# Reading a nanobody interface on a C-type lectin domain

The target is a C-type lectin domain-containing protein from the turtle Pelodiscus sinensis, possibly just one domain of it. The binder is a 115-residue nanobody.

Target sequence: MCSPPGLPAACCPDDWIKIQRECFYFSKAQGDWTNGQNSCSSLNASLAWIDSPEVLGSLLPYPGKLDHWIGLRKDTVGVWRWVNGTEFDHRFQIQGGAYCVYLDKEVKVISSSCSTERKWICSKL

Starting nanobody: QVQLVESGGALVQPGGSLRLSCAASGFTLSNSSVRWYRQAPGKEREWVAGMLLAYGVASYEDSVKGRFTISRDDARNTVYLQMNSLKPEDTAVYYCNVDGSPEYWGQGTQVTVSS

The target site includes helical residues from Pro53 to Leu60, a strand from Val107 to Val109, and loops carrying Pro61, Lys65, Phe92, Gln93, Gln95, Lys105 and Glu106. The nanobody meets it with its three binding loops, CDR1, CDR2 and CDR3, and framework Trp47. Numbering is sequential along each chain, not an antibody scheme.

All structures and binding effects here are computed, not measured. Each candidate is compared with the template, the best design so far, and substitutions are always in the nanobody.

## Ser33 to Thr, Ser59 to Lys

Ser33 in CDR1 hydrogen-bonds to the backbone of target Glu106, while Ser59 in CDR2 grazes target Gly57 and Ser58. The pair is predicted to improve binding and enters the template.

Thr33 keeps the hydrogen bond and adds packing against Glu106. Lys59 forms a salt bridge with target Glu54 and lies along the helix. Either could account for the gain.

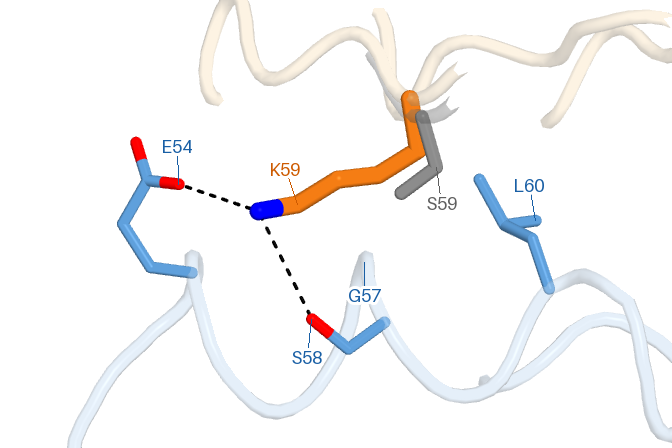
Ser59 to Lys beside target Glu54, Gly57, Ser58 and Leu60, with the old side chain gray, the new one orange and target residues blue. The close-ups each come from a single predicted structure, whose polar contacts are dashed; the text goes by what most predictions agree on, which may be fewer bonds.

## Gly50 to Val, Lys59 to Thr

Gly50 in CDR2 sits at the edge of target Leu60, and Lys59 pairs with target Glu54. This candidate is predicted to bind far more weakly, so the template stands.

No reliable complex emerges. Valine may crowd a spot suited to glycine, but threonine also forfeits the salt bridge.

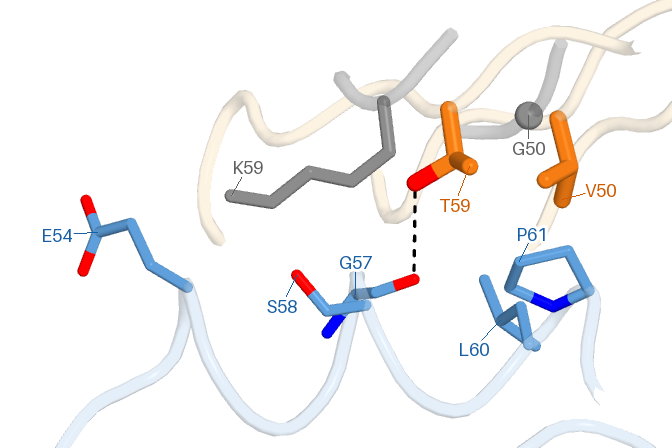
Lys59 to Thr and Gly50 to Val near target Glu54, Gly57, Leu60 and Pro61.

## Ser32 to Thr, Tyr55 to Gln, Lys59 to Ser

Ser32 in CDR1 has no steady partner in this template. Tyr55 in CDR2 rests on target Pro53 and Phe92 and hydrogen-bonds to the Gln93 backbone, while Lys59 holds its salt bridge. Together the substitutions are predicted to improve binding, and all are carried forward.

Gln55 keeps the backbone bond and packs on target Phe92 and Gln93. Ser59 bonds to the target Gly57 backbone, and Thr32 brushes target Glu106 and Lys108. In CDR3, Asp99 gains a salt bridge to target Lys65, and Ser101 a hydrogen bond to target Lys105. Credit cannot be divided, but the Glu54 bridge appears dispensable.

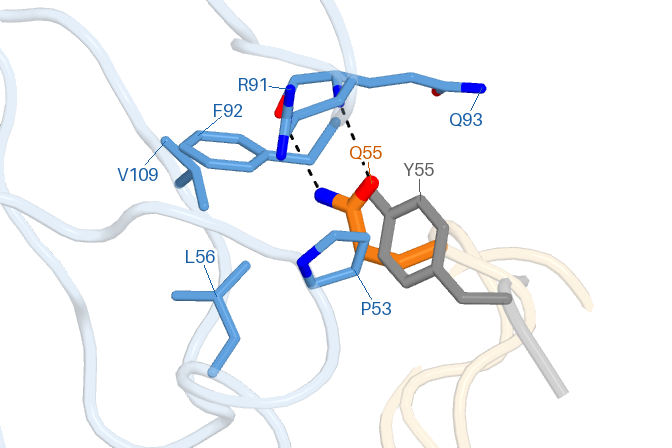
Tyr55 to Gln among target Pro53, Leu56, Phe92 and Gln93.

## Asn31 to Phe, Ser59 to Gly, Asp99 to Thr

The backbone of Asn31 in CDR1 bonds to target Lys108, Ser59 bonds to target Gly57, and Asp99 packs on target Lys65 and Lys105. These substitutions are predicted to impair binding severely and are dropped.

Phe31 retains the backbone bond, but Gly59 hardly reaches the helix. Neutral Thr99 loses the salt bridge to Lys65, as does the nanobody's unchanged Glu103. Lost charge pairing is a plausible cause.

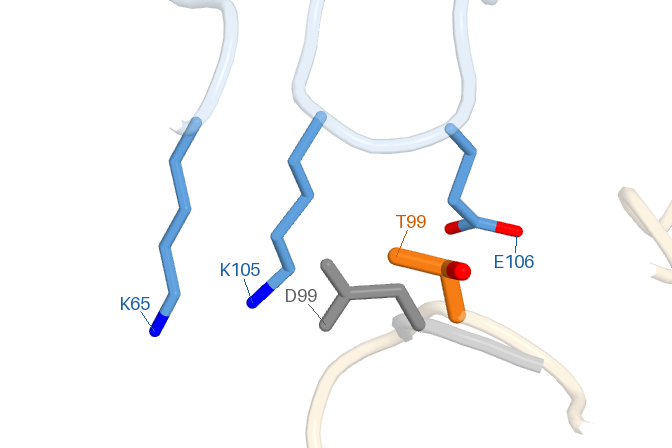
Asp99 to Thr with target Lys65, Lys105 and Glu106.

## Leu52 to Ile

Leu52 in CDR2 sits on a hydrophobic patch formed by target Leu56, Leu60 and Val107. The isoleucine candidate is predicted to bind more tightly and becomes the template.

Ile52 touches the same residues, and the nanobody's Asn31 gains a hydrogen bond to target Gln95. Branching nearer the backbone may fit the patch better or steady the loop.

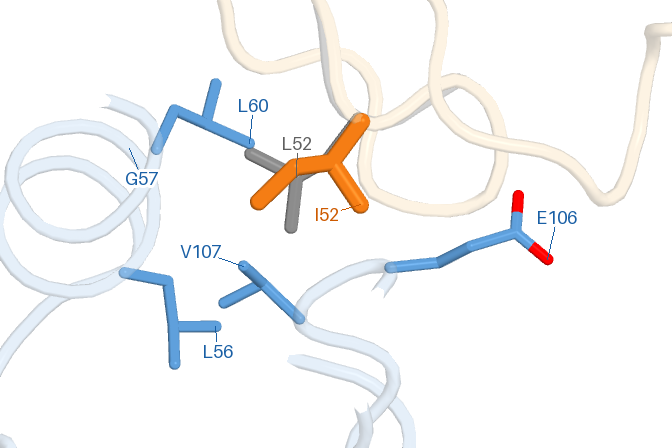
Leu52 to Ile against target Leu56, Leu60 and Val107.

## Ser101 to Tyr

Ser101 hydrogen-bonds to target Lys105. Tyrosine is predicted to impair binding and is not kept.

The ring packs on the lysine, and the nanobody's Gly100 backbone picks up a bond to it. These apparently fail to replace the short serine's well-placed hydroxyl.

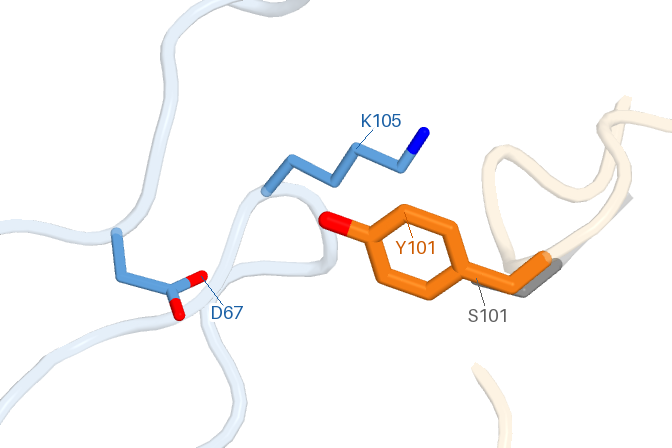
Ser101 to Tyr near target Asp67 and Lys105.

## Thr32 to Ala

Thr32 only skims target Glu106. With alanine, the nanobody is predicted to bind much more weakly, and threonine stays.

Ala32 skims the same residue. Elsewhere, Asn31 loses target Gln95, and Gln55 and Asp99 lose some packing. The loop may shift, but contacts at position 32 do not explain so large an effect.

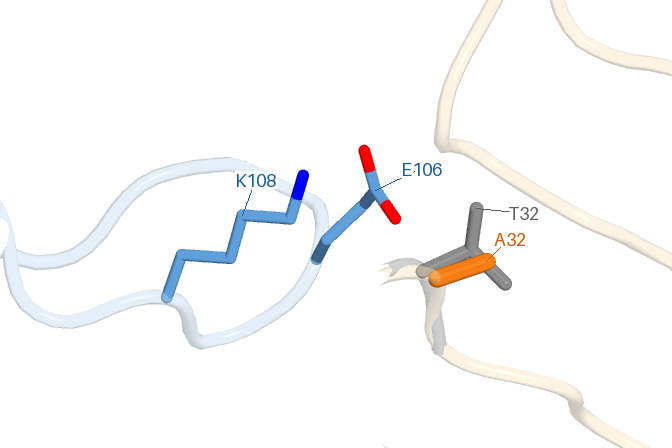
Thr32 to Ala beside target Glu106 and Lys108.

## Asn31 to Thr, Gln55 to Tyr

Asn31 bonds to target Gln95 and Lys108. Gln55 packs on target Leu56, Phe92 and Gln93 and bonds to the Gln93 backbone. Predicted binding is about unchanged, so the template remains.

Thr31 gives up Gln95, while Tyr55 keeps the Gln93 bond and adds one to the target Val109 backbone. Gain and loss may cancel, or both may be minor.

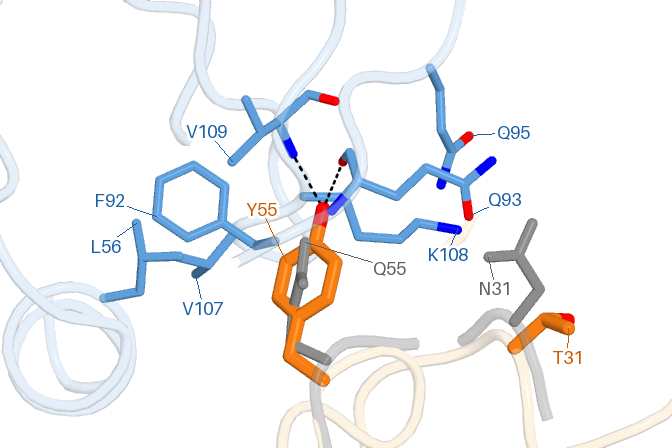
Gln55 to Tyr and Asn31 to Thr near target Phe92, Gln93, Gln95, Lys108 and Val109.

## Arg35 to Asp, Asp99 to His

Arg35 in CDR1 hydrogen-bonds to the backbones of target Leu60 and Lys105, and Asp99 pairs with target Lys65. The candidate is predicted to bind far more weakly and is set aside.

It has no dependable docking position. Aspartate cannot donate arginine's hydrogen bonds, and histidine lacks a negative charge, so either loss could matter.

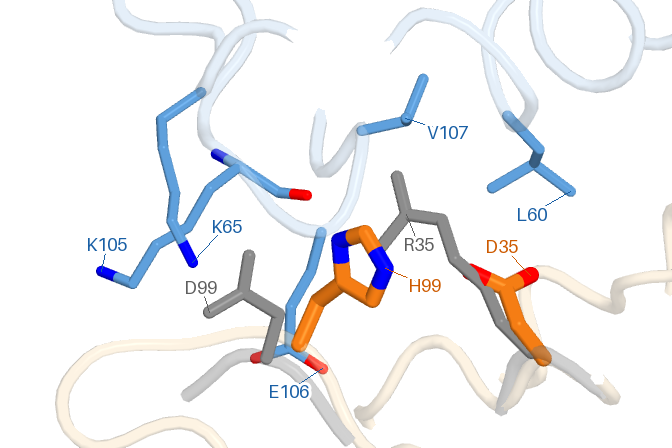
Asp99 to His and Arg35 to Asp, laid onto the earlier design's pose near target Leu60, Lys65 and Lys105.

## Thr32 to Gly, Ser59 to Gly

Thr32 lightly touches target Glu106, and Ser59 bonds to the target Gly57 backbone. The pair is predicted to leave binding much the same, and the template is retained.

Both glycines make only faint contact, and Asn31 loses target Gln95. Neither hydroxyl seems essential. Since alanine at 32 also loses the Gln95 bond, that loss alone is unlikely to explain its penalty.

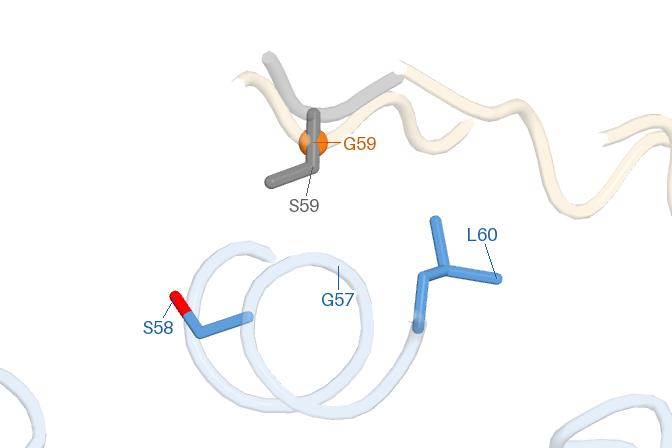
Ser59 to Gly beside target Gly57, Ser58 and Leu60.

## Thr33 to Pro, Gly100 to Ser, Glu103 to Asn

Thr33 packs on and hydrogen-bonds to target Glu106. In CDR3, Gly100 grazes target Lys105 and Glu106, and Glu103 pairs with target Lys65. The set is predicted to impair binding greatly and is discarded.

The complex cannot be modelled with confidence. Proline removes a hydroxyl and a backbone hydrogen-bond donor, asparagine removes a charge, and serine may crowd the loop.

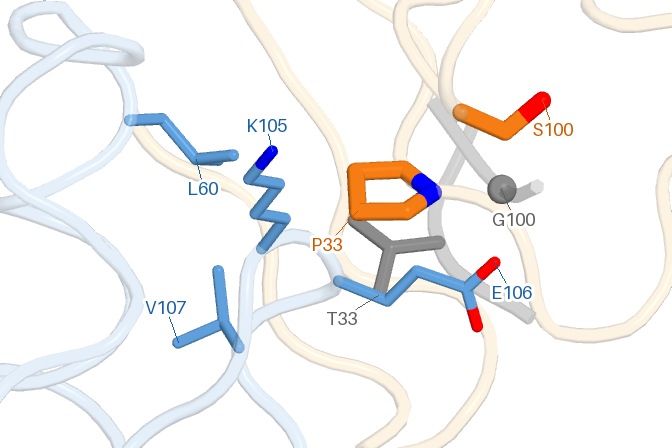
Thr33 to Pro and Gly100 to Ser near target Lys105, Glu106 and Val107.

## Asn31 to Glu, Gln55 to Ile

Asn31 reaches target Gln95, while Gln55 bonds to the target Gln93 backbone. Much weaker binding is predicted, and neither substitution is kept.

Glu31 holds only its backbone bond to target Lys108. Ile55 barely meets target Pro53 and Leu56, and the nanobody's Asp99 and Ser101 lose their lysine bonds. Releasing the Gln93 loop may unsettle the whole interface.

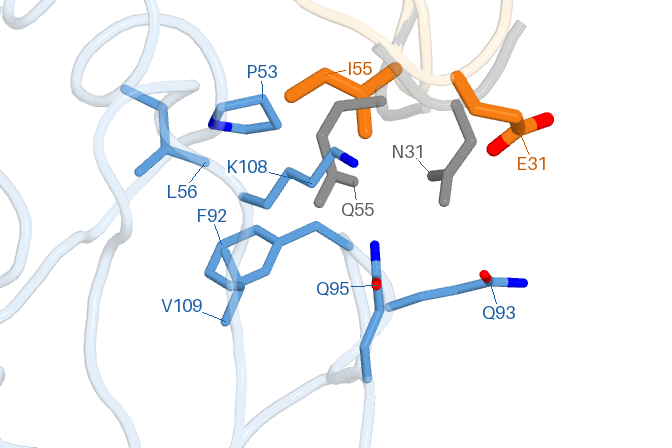
Gln55 to Ile and Asn31 to Glu near target Phe92, Gln93, Gln95 and Lys108.

## Val57 to Ile, Gly100 to Trp

Val57 in CDR2 rests on target Pro53, and Gly100 lies near target Lys105 and Glu106. This candidate is predicted to bind far more weakly, leaving the template in place.

Ile57 adds contact with target Leu56, but Trp100 gains nothing for its bulk. Its neighbors Asp99 and Ser101 lose lysine contacts, suggesting that it distorts CDR3.

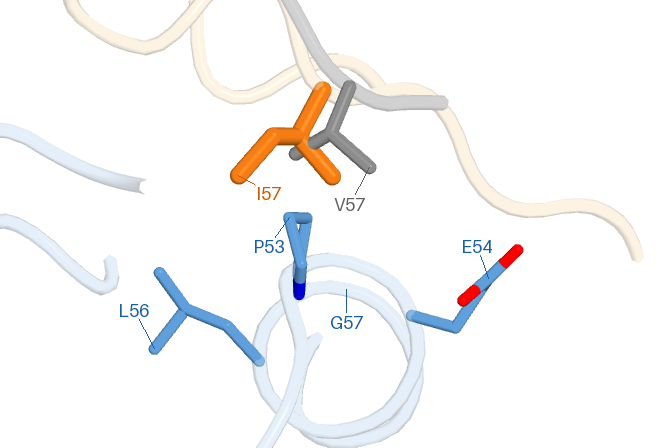
Val57 to Ile beside target Pro53, Glu54, Leu56 and Gly57.

## Asn31 to Leu, Ile52 to Ser, Asp99 to Glu

Asn31 bonds to target Gln95, Ile52 covers the hydrophobic patch, and Asp99 pairs with target Lys65. The combination is predicted to impair binding sharply and is rejected.

No convincing complex forms in the model. A small polar serine probably leaves the patch poorly covered, though the other substitutions may contribute.

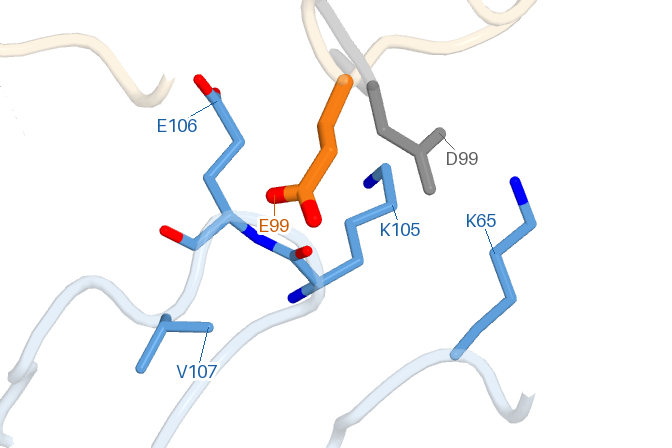
Asp99 to Glu, laid onto the earlier design's pose near target Lys65, Lys105 and Glu106.

## Gln55 to Ile

Gln55 spans target Leu56, Phe92 and Gln93. On its own, isoleucine is predicted to impair binding strongly, so glutamine stays.

Ile55 packs only on Leu56, and some CDR3 contacts with the target lysines disappear. Glutamine and tyrosine both reach Phe92 and bond to the Gln93 backbone, so this position probably needs length and a polar tip.

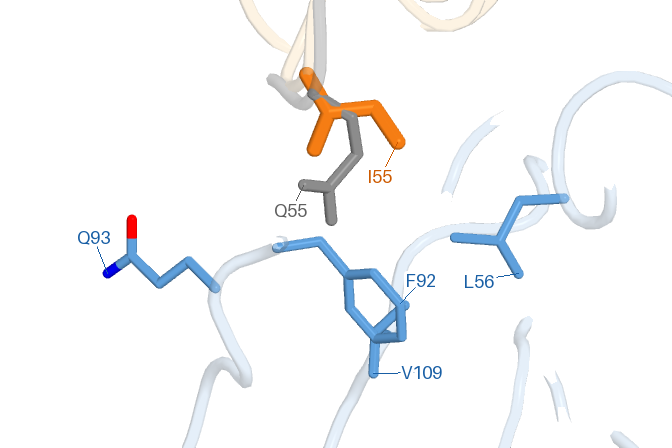
Gln55 to Ile among target Leu56, Phe92, Gln93 and Val109.

## Thr33 to Ile, Asp99 to Glu

Thr33 bonds to target Glu106, and Asp99 sits against target Lys65 and Lys105. The candidate is predicted to bind much more weakly and is not adopted.

Its placement on the target is uncertain. Isoleucine lacks the hydroxyl shared by serine and threonine, and glutamate may carry its charge too far out.

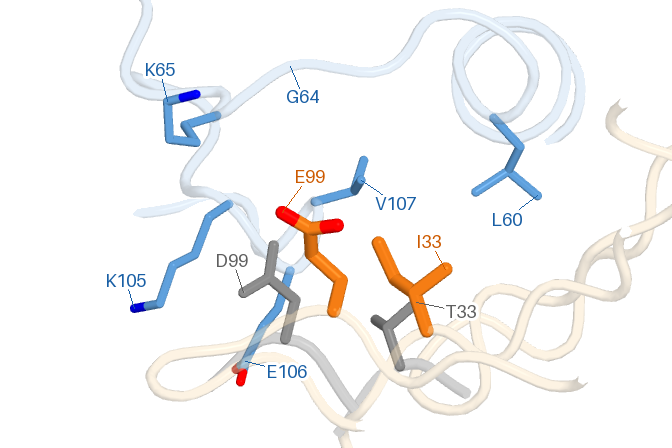
Thr33 to Ile and Asp99 to Glu near target Lys65, Lys105 and Glu106.

## Asn31 to Asp, Asp99 to Tyr

Asn31 bonds to target Gln95 and Lys108, while Asp99 pairs with target Lys65. These substitutions are predicted to impair binding heavily, and the template holds.

Asp31 trades Gln95 for a salt bridge to Lys108. Tyr99 barely engages the target, and neither it nor Glu103 pairs with Lys65. The new bridge apparently cannot make up for those lost.

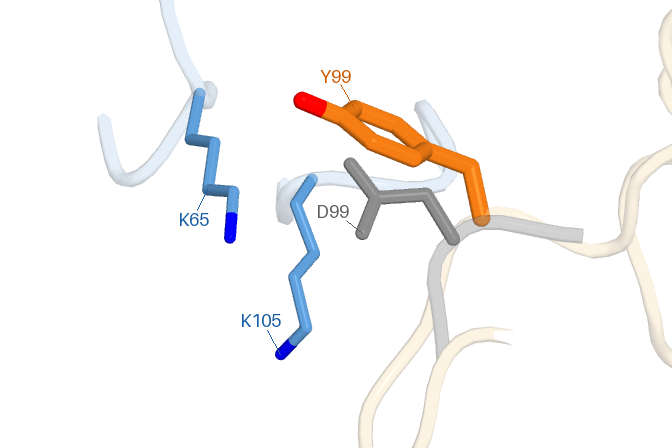
Asp99 to Tyr with target Lys65 and Lys105.

## Ser59 to Tyr, Asp99 to Glu

Ser59 bonds to target Gly57, and Asp99 contacts target Lys65 and Lys105. The pair is predicted to bind far more weakly and is dropped.

Tyr59 packs on target Gly57, Ser58 and Pro61 without the hydrogen bond. Glu99 touches only Lys105, and Glu103 also loses Lys65. Geometry may matter as much as charge here, although tyrosine could share the blame.

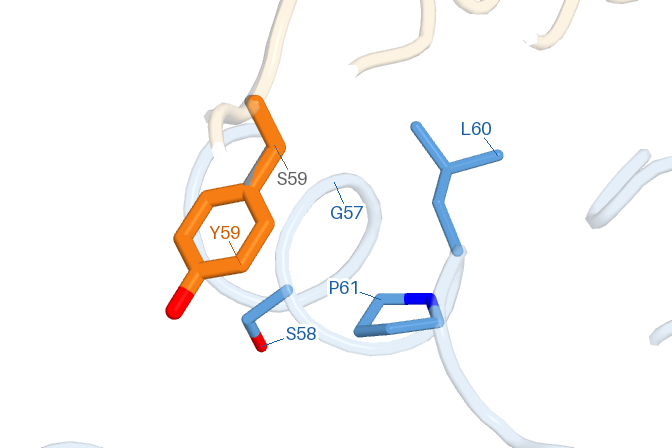
Ser59 to Tyr along target Gly57, Ser58, Leu60 and Pro61.

## Arg35 to Pro, Met51 to Leu, Val98 to Ile

Arg35 links the backbones of target Leu60 and Lys105. Met51 in CDR2 grazes target Leu60, and Val98 in CDR3 grazes target Glu106. The set is predicted to impair binding severely and is not kept.

No trustworthy pose results. Proline is the likeliest cause, since it removes arginine's bonds and can disrupt a strand, but it is not tested alone.

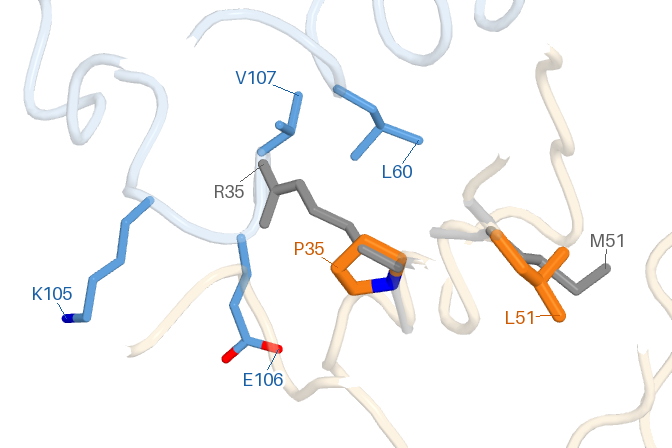
Arg35 to Pro and Met51 to Leu, laid onto the earlier design's pose near target Leu60, Lys105 and Val107.

## The resulting design

The best design is the template established by Leu52 to Ile. It also carries Ser32 to Thr, Ser33 to Thr and Tyr55 to Gln, with position 59 back at serine. It is predicted to bind far more tightly than the starting nanobody, through a confidently modelled interface.

Final nanobody: QVQLVESGGALVQPGGSLRLSCAASGFTLSNTTVRWYRQAPGKEREWVAGMILAQGVASYEDSVKGRFTISRDDARNTVYLQMNSLKPEDTAVYYCNVDGSPEYWGQGTQVTVSS

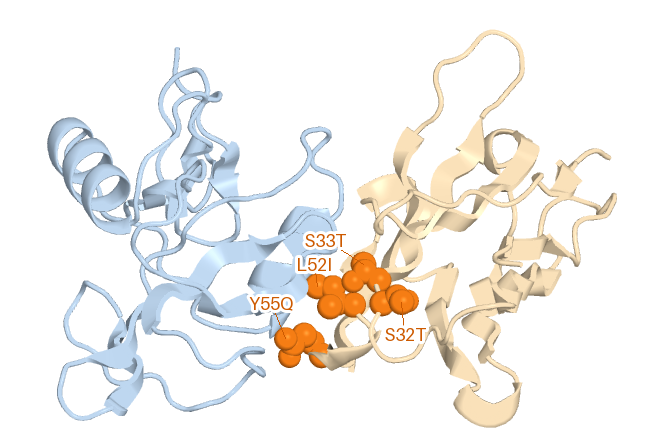
The whole final complex, with the target pale blue, the nanobody pale orange and side chains that differ from the start as orange spheres.

## What this target wants from a binder

The predictions favor a branched hydrophobic residue at nanobody position 52, with isoleucine preferred on target Leu56, Leu60 and Val107, and Trp47 and Val57 packing nearby. Position 55 suits a long hydrogen-bond donor, glutamine or tyrosine, that reaches the target Gln93 backbone. Position 101 suits a small polar residue facing target Lys105.

They also favor Thr33 against target Glu106, Arg35 on the target backbone, and Asp99 and Glu103 facing target Lys65. That evidence is less direct, because none is changed alone, although every replacement of Asp99 accompanies a large predicted loss. Positions 31 and 59 appear more tolerant.

The predictions argue against isoleucine at 55, tyrosine at 101 and, for unclear reasons, alanine at 32. More tentatively, they discourage proline at 33 or 35 and added bulk at Gly50 or Gly100.